# Mutating a nanobody against NusB

The target is the transcription antitermination protein NusB from Piscirickettsiaceae: MNLSDFKPGEGTEVPEEEKSVSVRTQTRRVALQALYQWQVNHSETVDIIKQFSEEGRLVDTDVALFQEIVNEVANHAADLDELYAPFLDRAVARIDPVEKNIMRMGVFELQNKLEIPYRVVINESVELAKRFGAEDSHKYINGILDKAAEGLRSLEKTQTD

The starting nanobody, numbered sequentially along its chain, is: EVQLVESGGGLVQPGGSLRLSCAASDYTFSLSQIGWYRQAPGKGREFVAAITSFGLENYADSVKGRFTISRDNSKNTVYLQMNSLRAEDTAVYYCAANRPGPDGDAYWGQGTQVTVSS

Predicted starting complex, target first:
């Protein structure tokens, strides 16, 4: 495979949505890292957000979105777990913290970021799982979030019919 | 089953205001979202605004800054304050809600007409 493993024409016609998705993708990656630290170290979100800012980790992110994700997911973790738990093949407690926080972020966006199409939310969650999760966890997460979206985005689905 | 009853529609001049109400038969906290869609003649239904169980407000770009959604928990009622109305806001406005979970259902009101005309 060539070093130029991307398609020709990159940079000639790049939709503005792709730039926003790249920033949102980076923001989600950094938010997942913060939530993992929050869960395993039992740290306060305000301290983690301050640390990430001071370390320059938020430079290429949407900082308002980062703060919203980290604060809302941490503050509502149990409620968010209830949104995907019915579709799990095991208890929530047996899910690895990485995959758990990916699913929390996914259902948070499905429920609360209604202007983002549900397919985009699911695709971004799968991308997080491919990058940070265990091998093949992205298939599991895709299946769980697809089922959760049936309920959380039922108005969006009936609207397109 | 959740029943949604809209009220407050009517005829208004451009630049005017209306306040829509949606009374729900069940606690709005048990719903993933409750809010408003609208449908103009010959068009599909489009999202307008919603408030989620977390109390977060979501708005379509076309109404940001002009419309405000709010909730009165004591009355299980959601309101849509519509200001600076334009002709393109003319539509039937539907209250809509859903539940999370495996059997999550969409619920729709009967609709209330909003007409913006001189």
């Amino acid at each position: 495979m060539n070093l130029s493993d991307f398609k020709p024409g990159e940079g000639t016609e790049v939709p503005e949505e792709e730039k926003s998705v790249s920033v949102r993708t980076q923001t989600r990656r950094v938010a997942l890292q913060a939530l993992y630290q929050w869960q395993v170290n039992h740290s306060e979100t305000v301290d983690i957000i301050k640390q990430f800012s001071e370390e320059g980790r938020l430079v290429d992110t949407d900082v308002a979105l980062f703060q919203e994700i980290v604060n809302e997911v941490a503050n509502h973790a149990a409620d968010l777990d209830e949104l995907y738990a019915p579709f799990l093949d095991r208890a929530v407690a047996r899910i690895d913290p990485v995959e758990k926080n990916i699913m929390r972020m996914g259902v948070f966006e499905l429920q609360n970021k209604l202007e983002i199409p549900y397919r985009v939310v699911i695709n971004e969650s799968v991308e997080l799982a491919k990058r940070f999760g265990a091998e093949d966890s992205h298939k599991y997460i895709n299946g769980i979030l697809d089922k959760a979206a049936e309920g959380l985005r039922s108005l969006e689905k009936t609207q397109t019919d | 089953e959740v029943q949604l009853v809209e009220s407050g529609g009517g005829l208004v001049q451009p630049g005017g205001s209306l306040r829509l109400s949606c009374a729900a038969s069940d606690y709005t906290f048990s719903l993933s979202q409750i809010g408003w869609y609208r449908q103009a003649p010959g068009k599909g239904r489009e999202f307008v605004a919603a408030i989620t169980s977390f109390g977060l407000e979501n708005y379509a770009d076309s109404v940001k800054g002009r419309f405000t959604i709010s909730r009165d928990n004591s009355k299980n009622t959601v309101y849509l304050q519509m200001n600076s109305l334009r002709a393109e806001d003319t539509a039937v406005y539907y209250c809509a809600a859903n539940r999370p979970g495996p059997d999550g259902d969409a619920y729709w009101g009967q609709g209330t007409q909003v007409t913006v005309s001189s």

All structures and binding effects here come from computed models of the complex, not from measurements.

1. What does Leu56Arg do in the nanobody's CDR2? The modelled interface deteriorates sharply. Leucine rests against the target's Glu72, Phe108 and Asn112, and a charged side chain may suit Phe108 poorly, but the variant cannot be placed reliably enough to check.

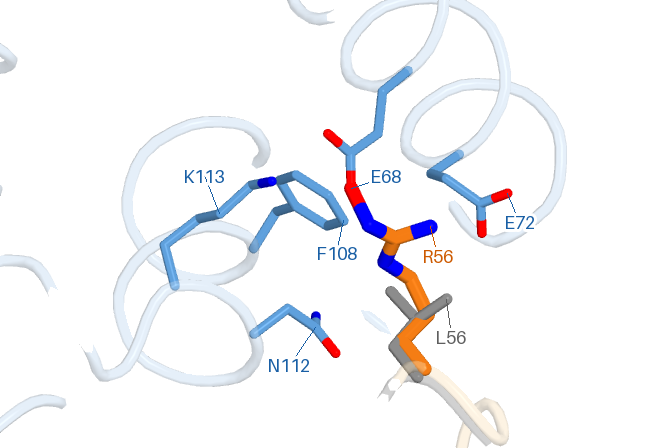
Leu56Arg, with the old side chain in gray, the new one in orange, and target residues including Glu72, Phe108 and Asn112 in blue. In every panel, a dashed line is a polar contact in that particular model; the text counts only contacts that most of the models share.

2. How does Asn98Tyr/Gly104Ser fare in CDR3? It brings a large deterioration, with no dependable binding position. Asn98 originally hydrogen-bonds to the backbone of NusB's Gly151 and Leu152, while Gly104 grazes Gly151. So close to the target's main chain, larger residues may lack room.

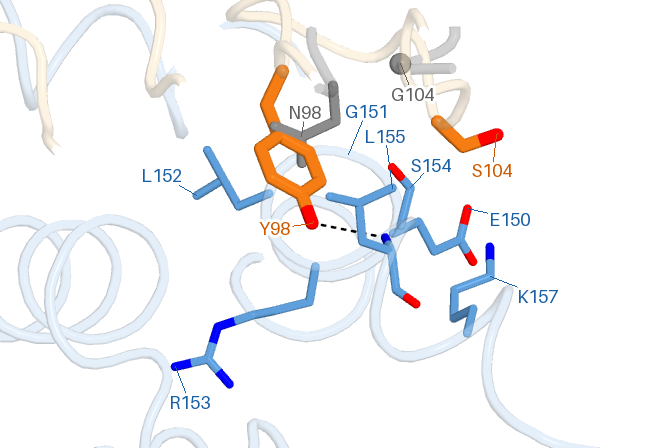
Asn98Tyr/Gly104Ser beside target residues Gly151, Leu152, Ser154 and Leu155.

3. What happens with Ala50Gln in CDR2? The modelled interface deteriorates greatly, and the nanobody's placement becomes uncertain. Alanine only brushes the target's Leu114, so a longer, polar side chain may crowd this hydrophobic neighbor.

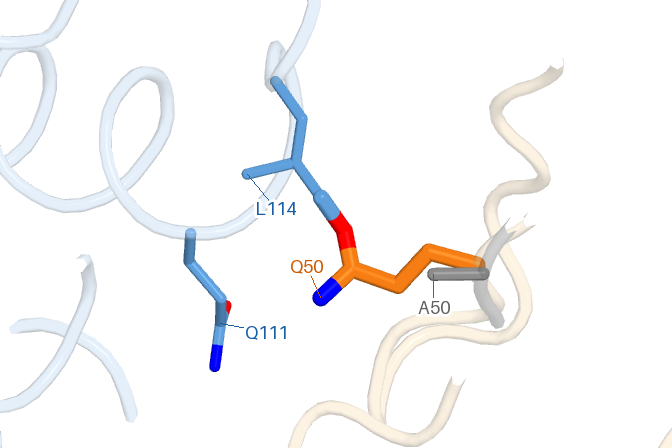
Ala50Gln with the target's Gln111 and Leu114.

4. Does Ser53Thr, also in CDR2, make a difference? Yes, the modelled interface deteriorates severely. Serine hydrogen-bonds to NusB's Gln111. Threonine keeps a hydroxyl but adds a methyl branch that perhaps does not fit, though no trustworthy model emerges to confirm this.

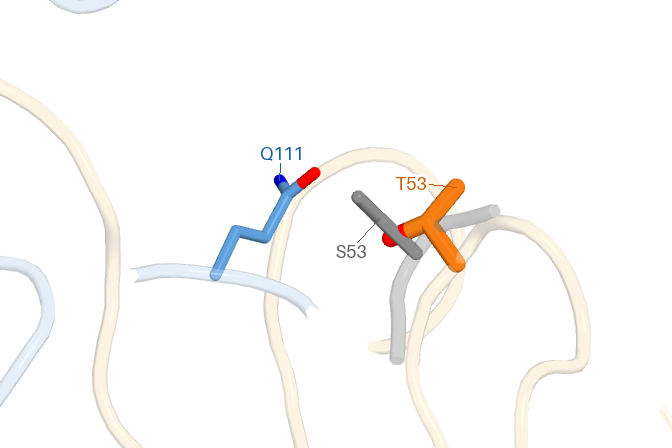
Ser53Thr next to the target's Gln111.

5. What about Ser53Arg/Gly101Ala/Tyr107Asn, spanning CDR2 and CDR3? A steep deterioration follows, and the new contacts cannot be read with confidence. The trial removes the serine bonded to the target's Gln111, along with two residues that lightly touch its Phe87, Gly151 and Leu155. Bulk at position 53 is again a possible cause.

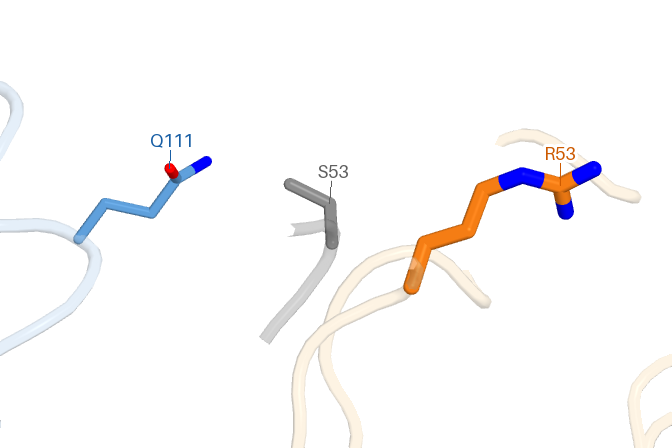
Ser53Arg laid onto the earlier design's pose, near the target's Gln111.

6. Where does Thr28Asp/Gln33Ile/Pro102Ser lead? The modelled interface deteriorates drastically, leaving no credible arrangement of the pair. In the original CDR1, Thr28 makes no lasting contact and Gln33 lies against NusB's Leu114 and Leu155, while Pro102 in CDR3 meets the target's Pro86 and Phe87. The two contacting positions are the likelier culprits.

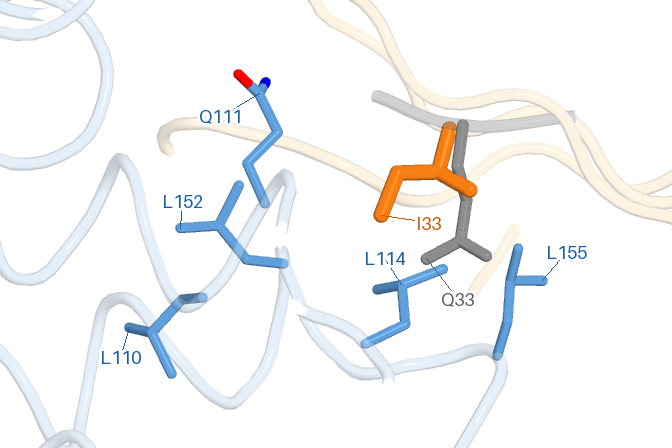
Gln33Ile among target residues Leu114, Leu152 and Leu155.

7. What comes of Ala50Phe/Phe54Tyr in CDR2? The deterioration is large. Phe54 nestles among the target's His76, Leu80, Phe108 and Asn112, where an added hydroxyl could be hard to bury, and a ring at position 50 could collide with NusB's Leu114. Without a reliable structure, both remain guesses.

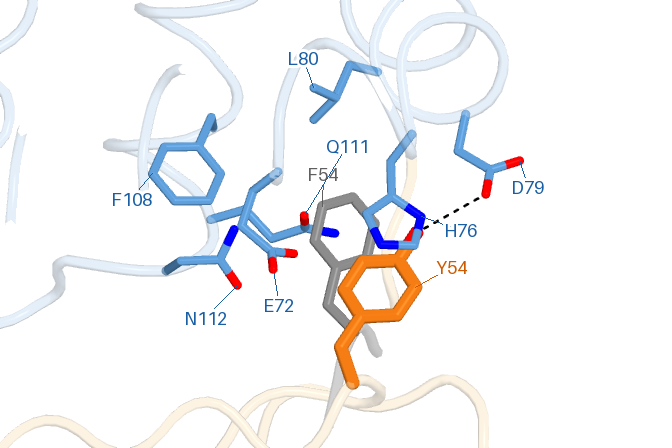
Phe54Tyr with the target's His76, Leu80, Phe108 and Asn112.

8. How does the design respond to Asn98Ala in CDR3? The modelled interface improves, and this variant becomes the working design. Alanine gives up the hydrogen bonds to the backbone of NusB's Gly151 and Leu152 and settles against Leu155. Meanwhile, the nanobody's Gln33 bonds to that Leu152 backbone, its Pro100 gains contact with Leu152, and its Asp105 backbone bonds to the target's Ser154. A small nonpolar residue apparently lets its neighbors seat better, which also fits the tyrosine result in trial 2.

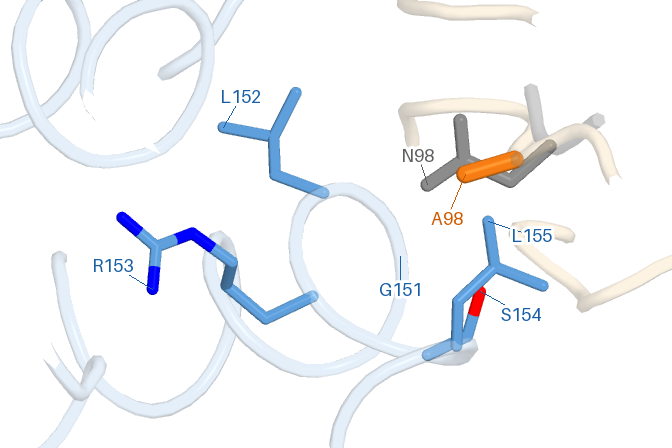
Asn98Ala beside the target's Gly151, Leu152, Ser154 and Leu155.

9. What is the effect of Pro100Val/Asp105Glu in the same loop? The modelled interface deteriorates markedly. Valine only skims the target's Leu83 and Leu152, where proline sits snugly, and position 105 loses its backbone bond to NusB's Ser154. The nanobody's Pro102 also parts from the target's Pro86, suggesting a shift in the loop that gains elsewhere do not offset.

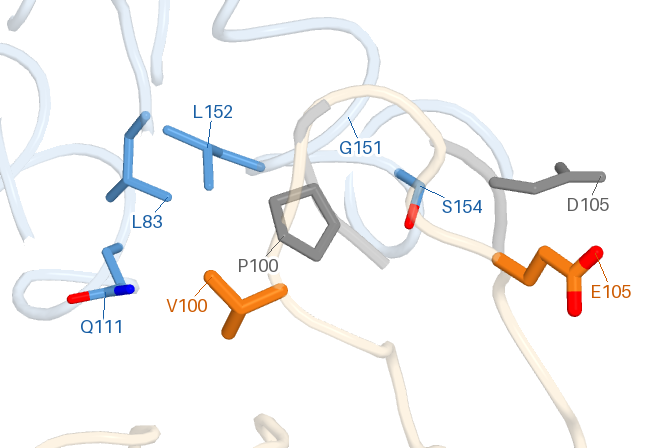
Pro100Val/Asp105Glu with target residues Leu83, Leu152 and Ser154.

10. How does Leu56Tyr/Ala106Pro, in CDR2 and CDR3, turn out? It improves the modelled interface, and both mutations join the working design. Tyrosine keeps leucine's contacts with NusB's Phe108 and Asn112 and trades Glu72 for a hydrogen bond to Glu68, as befits a ring with a polar tip. Proline stays against the target's Ser154 and Leu155 but has no backbone NH to donate, and the nanobody's Gly104 now bonds to Ser154 instead. A few other contacts lapse, and neither mutation can be credited alone.

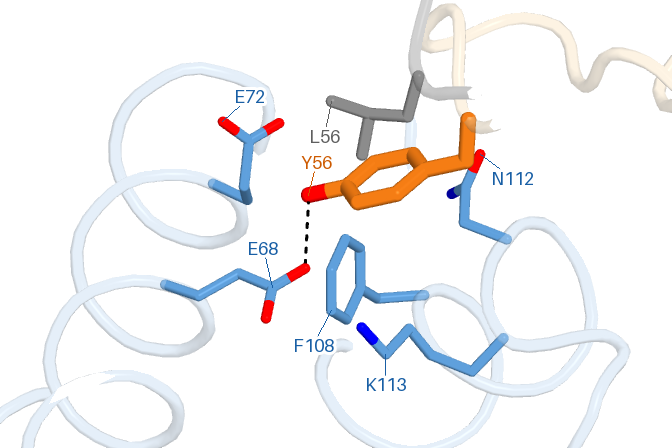
Leu56Tyr with the target's Glu68, Glu72, Phe108 and Asn112.

11. What follows from Arg99Ala/Pro100Ile/Pro102Ala in CDR3? The modelled interface deteriorates. The contacts do not explain why, since position 99 remains peripheral and positions 100 and 102 still meet the target's Leu83 and Phe87. Removing two prolines may leave the loop floppier.

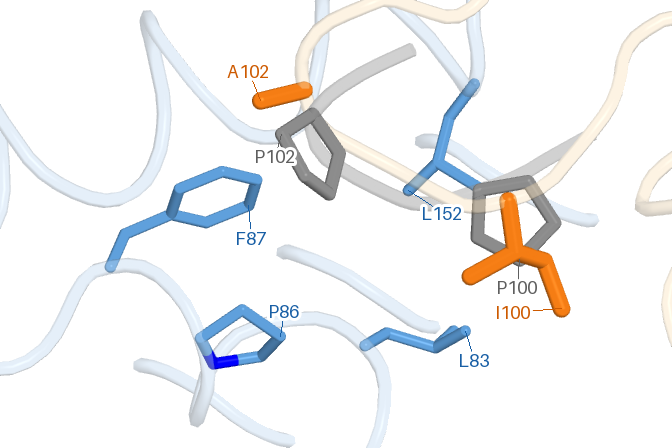
Pro100Ile/Pro102Ala near target residues Leu83, Pro86, Phe87 and Leu152.

12. And Ser32Lys/Phe54Met/Gly101Tyr, one mutation in each CDR? The result is a pronounced deterioration. Methionine reaches much of the same site as phenylalanine, but contact with NusB's Leu80 and a backbone bond to its Asn112 disappear. Lys32 and Tyr101 hardly engage the target. Although some contacts form elsewhere, the nanobody's Pro100 leaves the target's Leu83, so lost hydrophobic packing is a plausible cause.

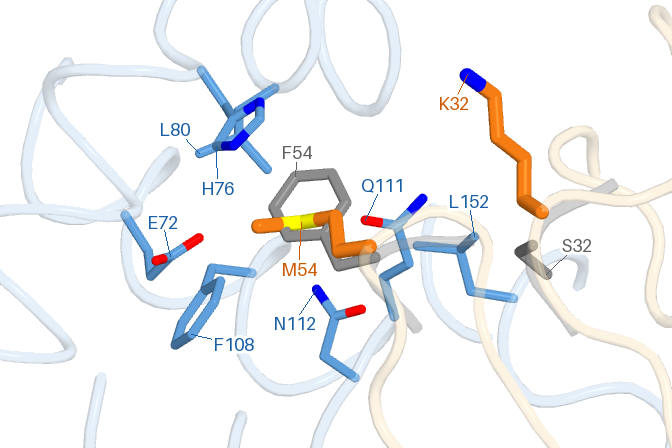
Phe54Met and Ser32Lys with the target's His76, Leu80, Phe108, Gln111 and Asn112.

13. What does Ser53Ala/Asn58Tyr/Arg99Thr bring to CDR2 and CDR3? The modelled interface improves, so the working design takes all three. Tyr58 retains asparagine's contact with NusB's Leu114 and bond to Glu115, adding packing against Glu115 and bonds to the backbone of Asn112 and Leu114. Ala53 rests on the target's Gln111, which now bonds to the backbone of the nanobody's Leu31, so the serine hydroxyl seems dispensable. Thr99, like arginine, stays at the margin. Gln33 and Tyr37 of the nanobody lose some contacts. Tyrosine's broader reach may explain the gain, but it is not tested alone.

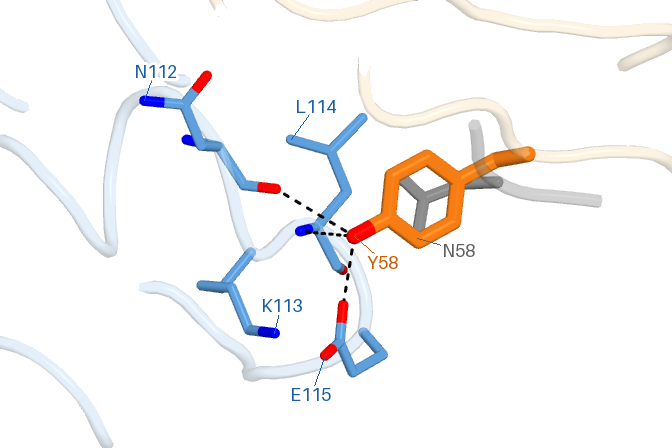
Asn58Tyr along the target's Asn112, Lys113, Leu114 and Glu115.

14. How does Ala96Asp/Ala97Gln/Pro100Ile play out in CDR3? The modelled interface deteriorates heavily. Ala96 sits against NusB's Leu155, a poor partner for a charge, and neither Asp96 nor Gln97 holds a steady contact. Ile100 keeps the target's Leu152 but loses Leu83. The nanobody's Ala98 and Pro102 also lose their partners, as though the loop were peeling away.

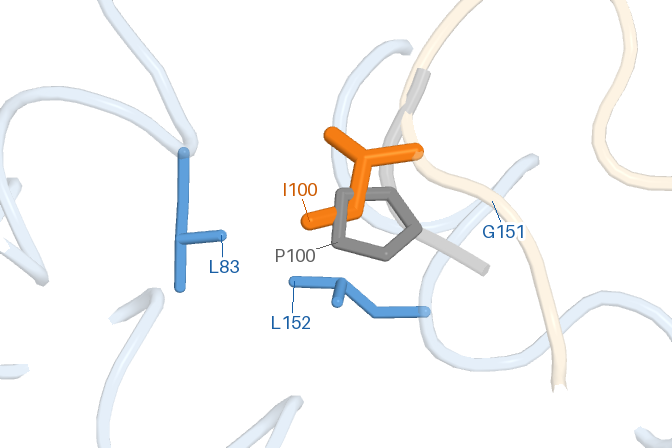
Pro100Ile with target residues Leu83, Gly151 and Leu152.

15. What results from Phe54Leu/Ala96Leu/Asp103Thr, across CDR2 and CDR3? The modelled interface deteriorates substantially. Leu54 misses the target's Glu72 and Leu80, probably underfilling the site. Leu96 still meets NusB's Leu155 and Thr103 drops a faint contact, while the nanobody's Pro100 and Pro102 separate from the target's Leu152 and Phe87. Either loop could be responsible.

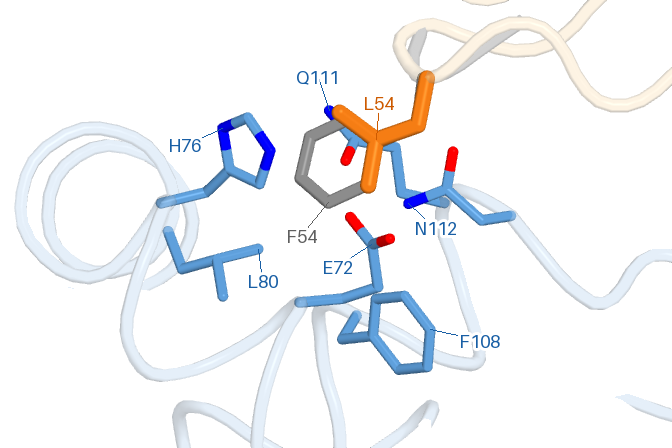
Phe54Leu among the target's Glu72, His76, Leu80 and Phe108.

16. What does Ala53Ser/Tyr56Arg/Pro100Val do to those two loops? It causes a major deterioration, and the working design stands. Serine regains its bond to NusB's Gln111, and arginine forms salt bridges with the target's Glu68 and Glu115. However, arginine also abandons Phe108 and sits near the like-charged Lys113 on that surface. Val100 picks up the target's Phe87 as Pro102 loses it. Together with trial 1, this suggests that covering Phe108 matters more than pairing charges.

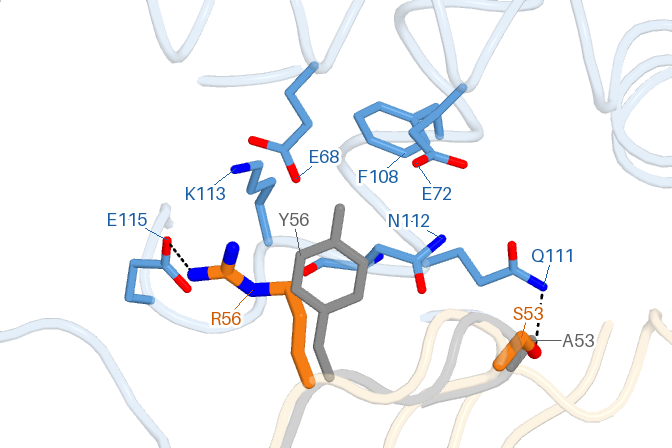
Tyr56Arg and Ala53Ser with the target's Glu68, Phe108, Gln111, Lys113 and Glu115.

The best design comes from trial 13 and carries Ser53Ala/Leu56Tyr/Asn58Tyr/Asn98Ala/Arg99Thr/Ala106Pro. Its interface is predicted with confidence and improves greatly on the start. Its sequence is: EVQLVESGGGLVQPGGSLRLSCAASDYTFSLSQIGWYRQAPGKGREFVAAITAFGYEYYADSVKGRFTISRDNSKNTVYLQMNSLRAEDTAVYYCAAATPGPDGDPYWGQGTQVTVSS

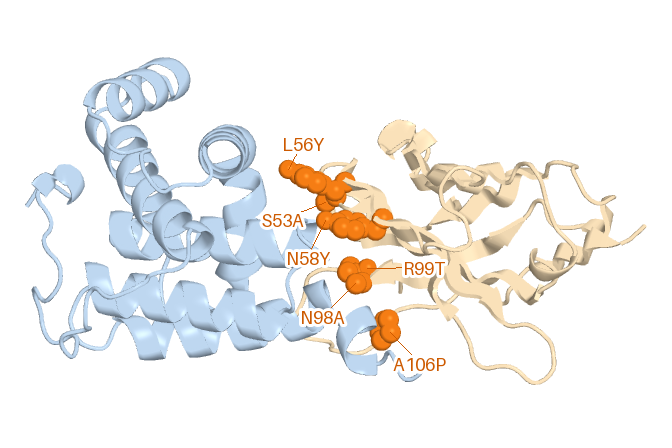
The final complex, with the target in pale blue, the nanobody in pale orange, and side chains that differ from the start as orange spheres.

Against NusB, the predictions favor an aromatic CDR2: Phe54 against the target's His76, Leu80 and Phe108, Tyr56 spanning its Phe108 and Glu68, and Tyr58 bonding along its Asn112 to Glu115 stretch. In CDR3 they favor compact nonpolar residues, with Ala96, Ala98 and Pro106 around the target's Leu155, and Pro100 and Pro102 on its Leu83, Leu152 and Phe87.

Single mutations argue against glutamine at nanobody position 50, threonine at 53 and arginine at 56. Combined mutations, less decisively, argue against replacing Phe54 or Pro100 and against enlarging positions 96 or 98. Overall, the models favor rings that cover NusB's hydrophobic patches, and small side chains where the two proteins come close.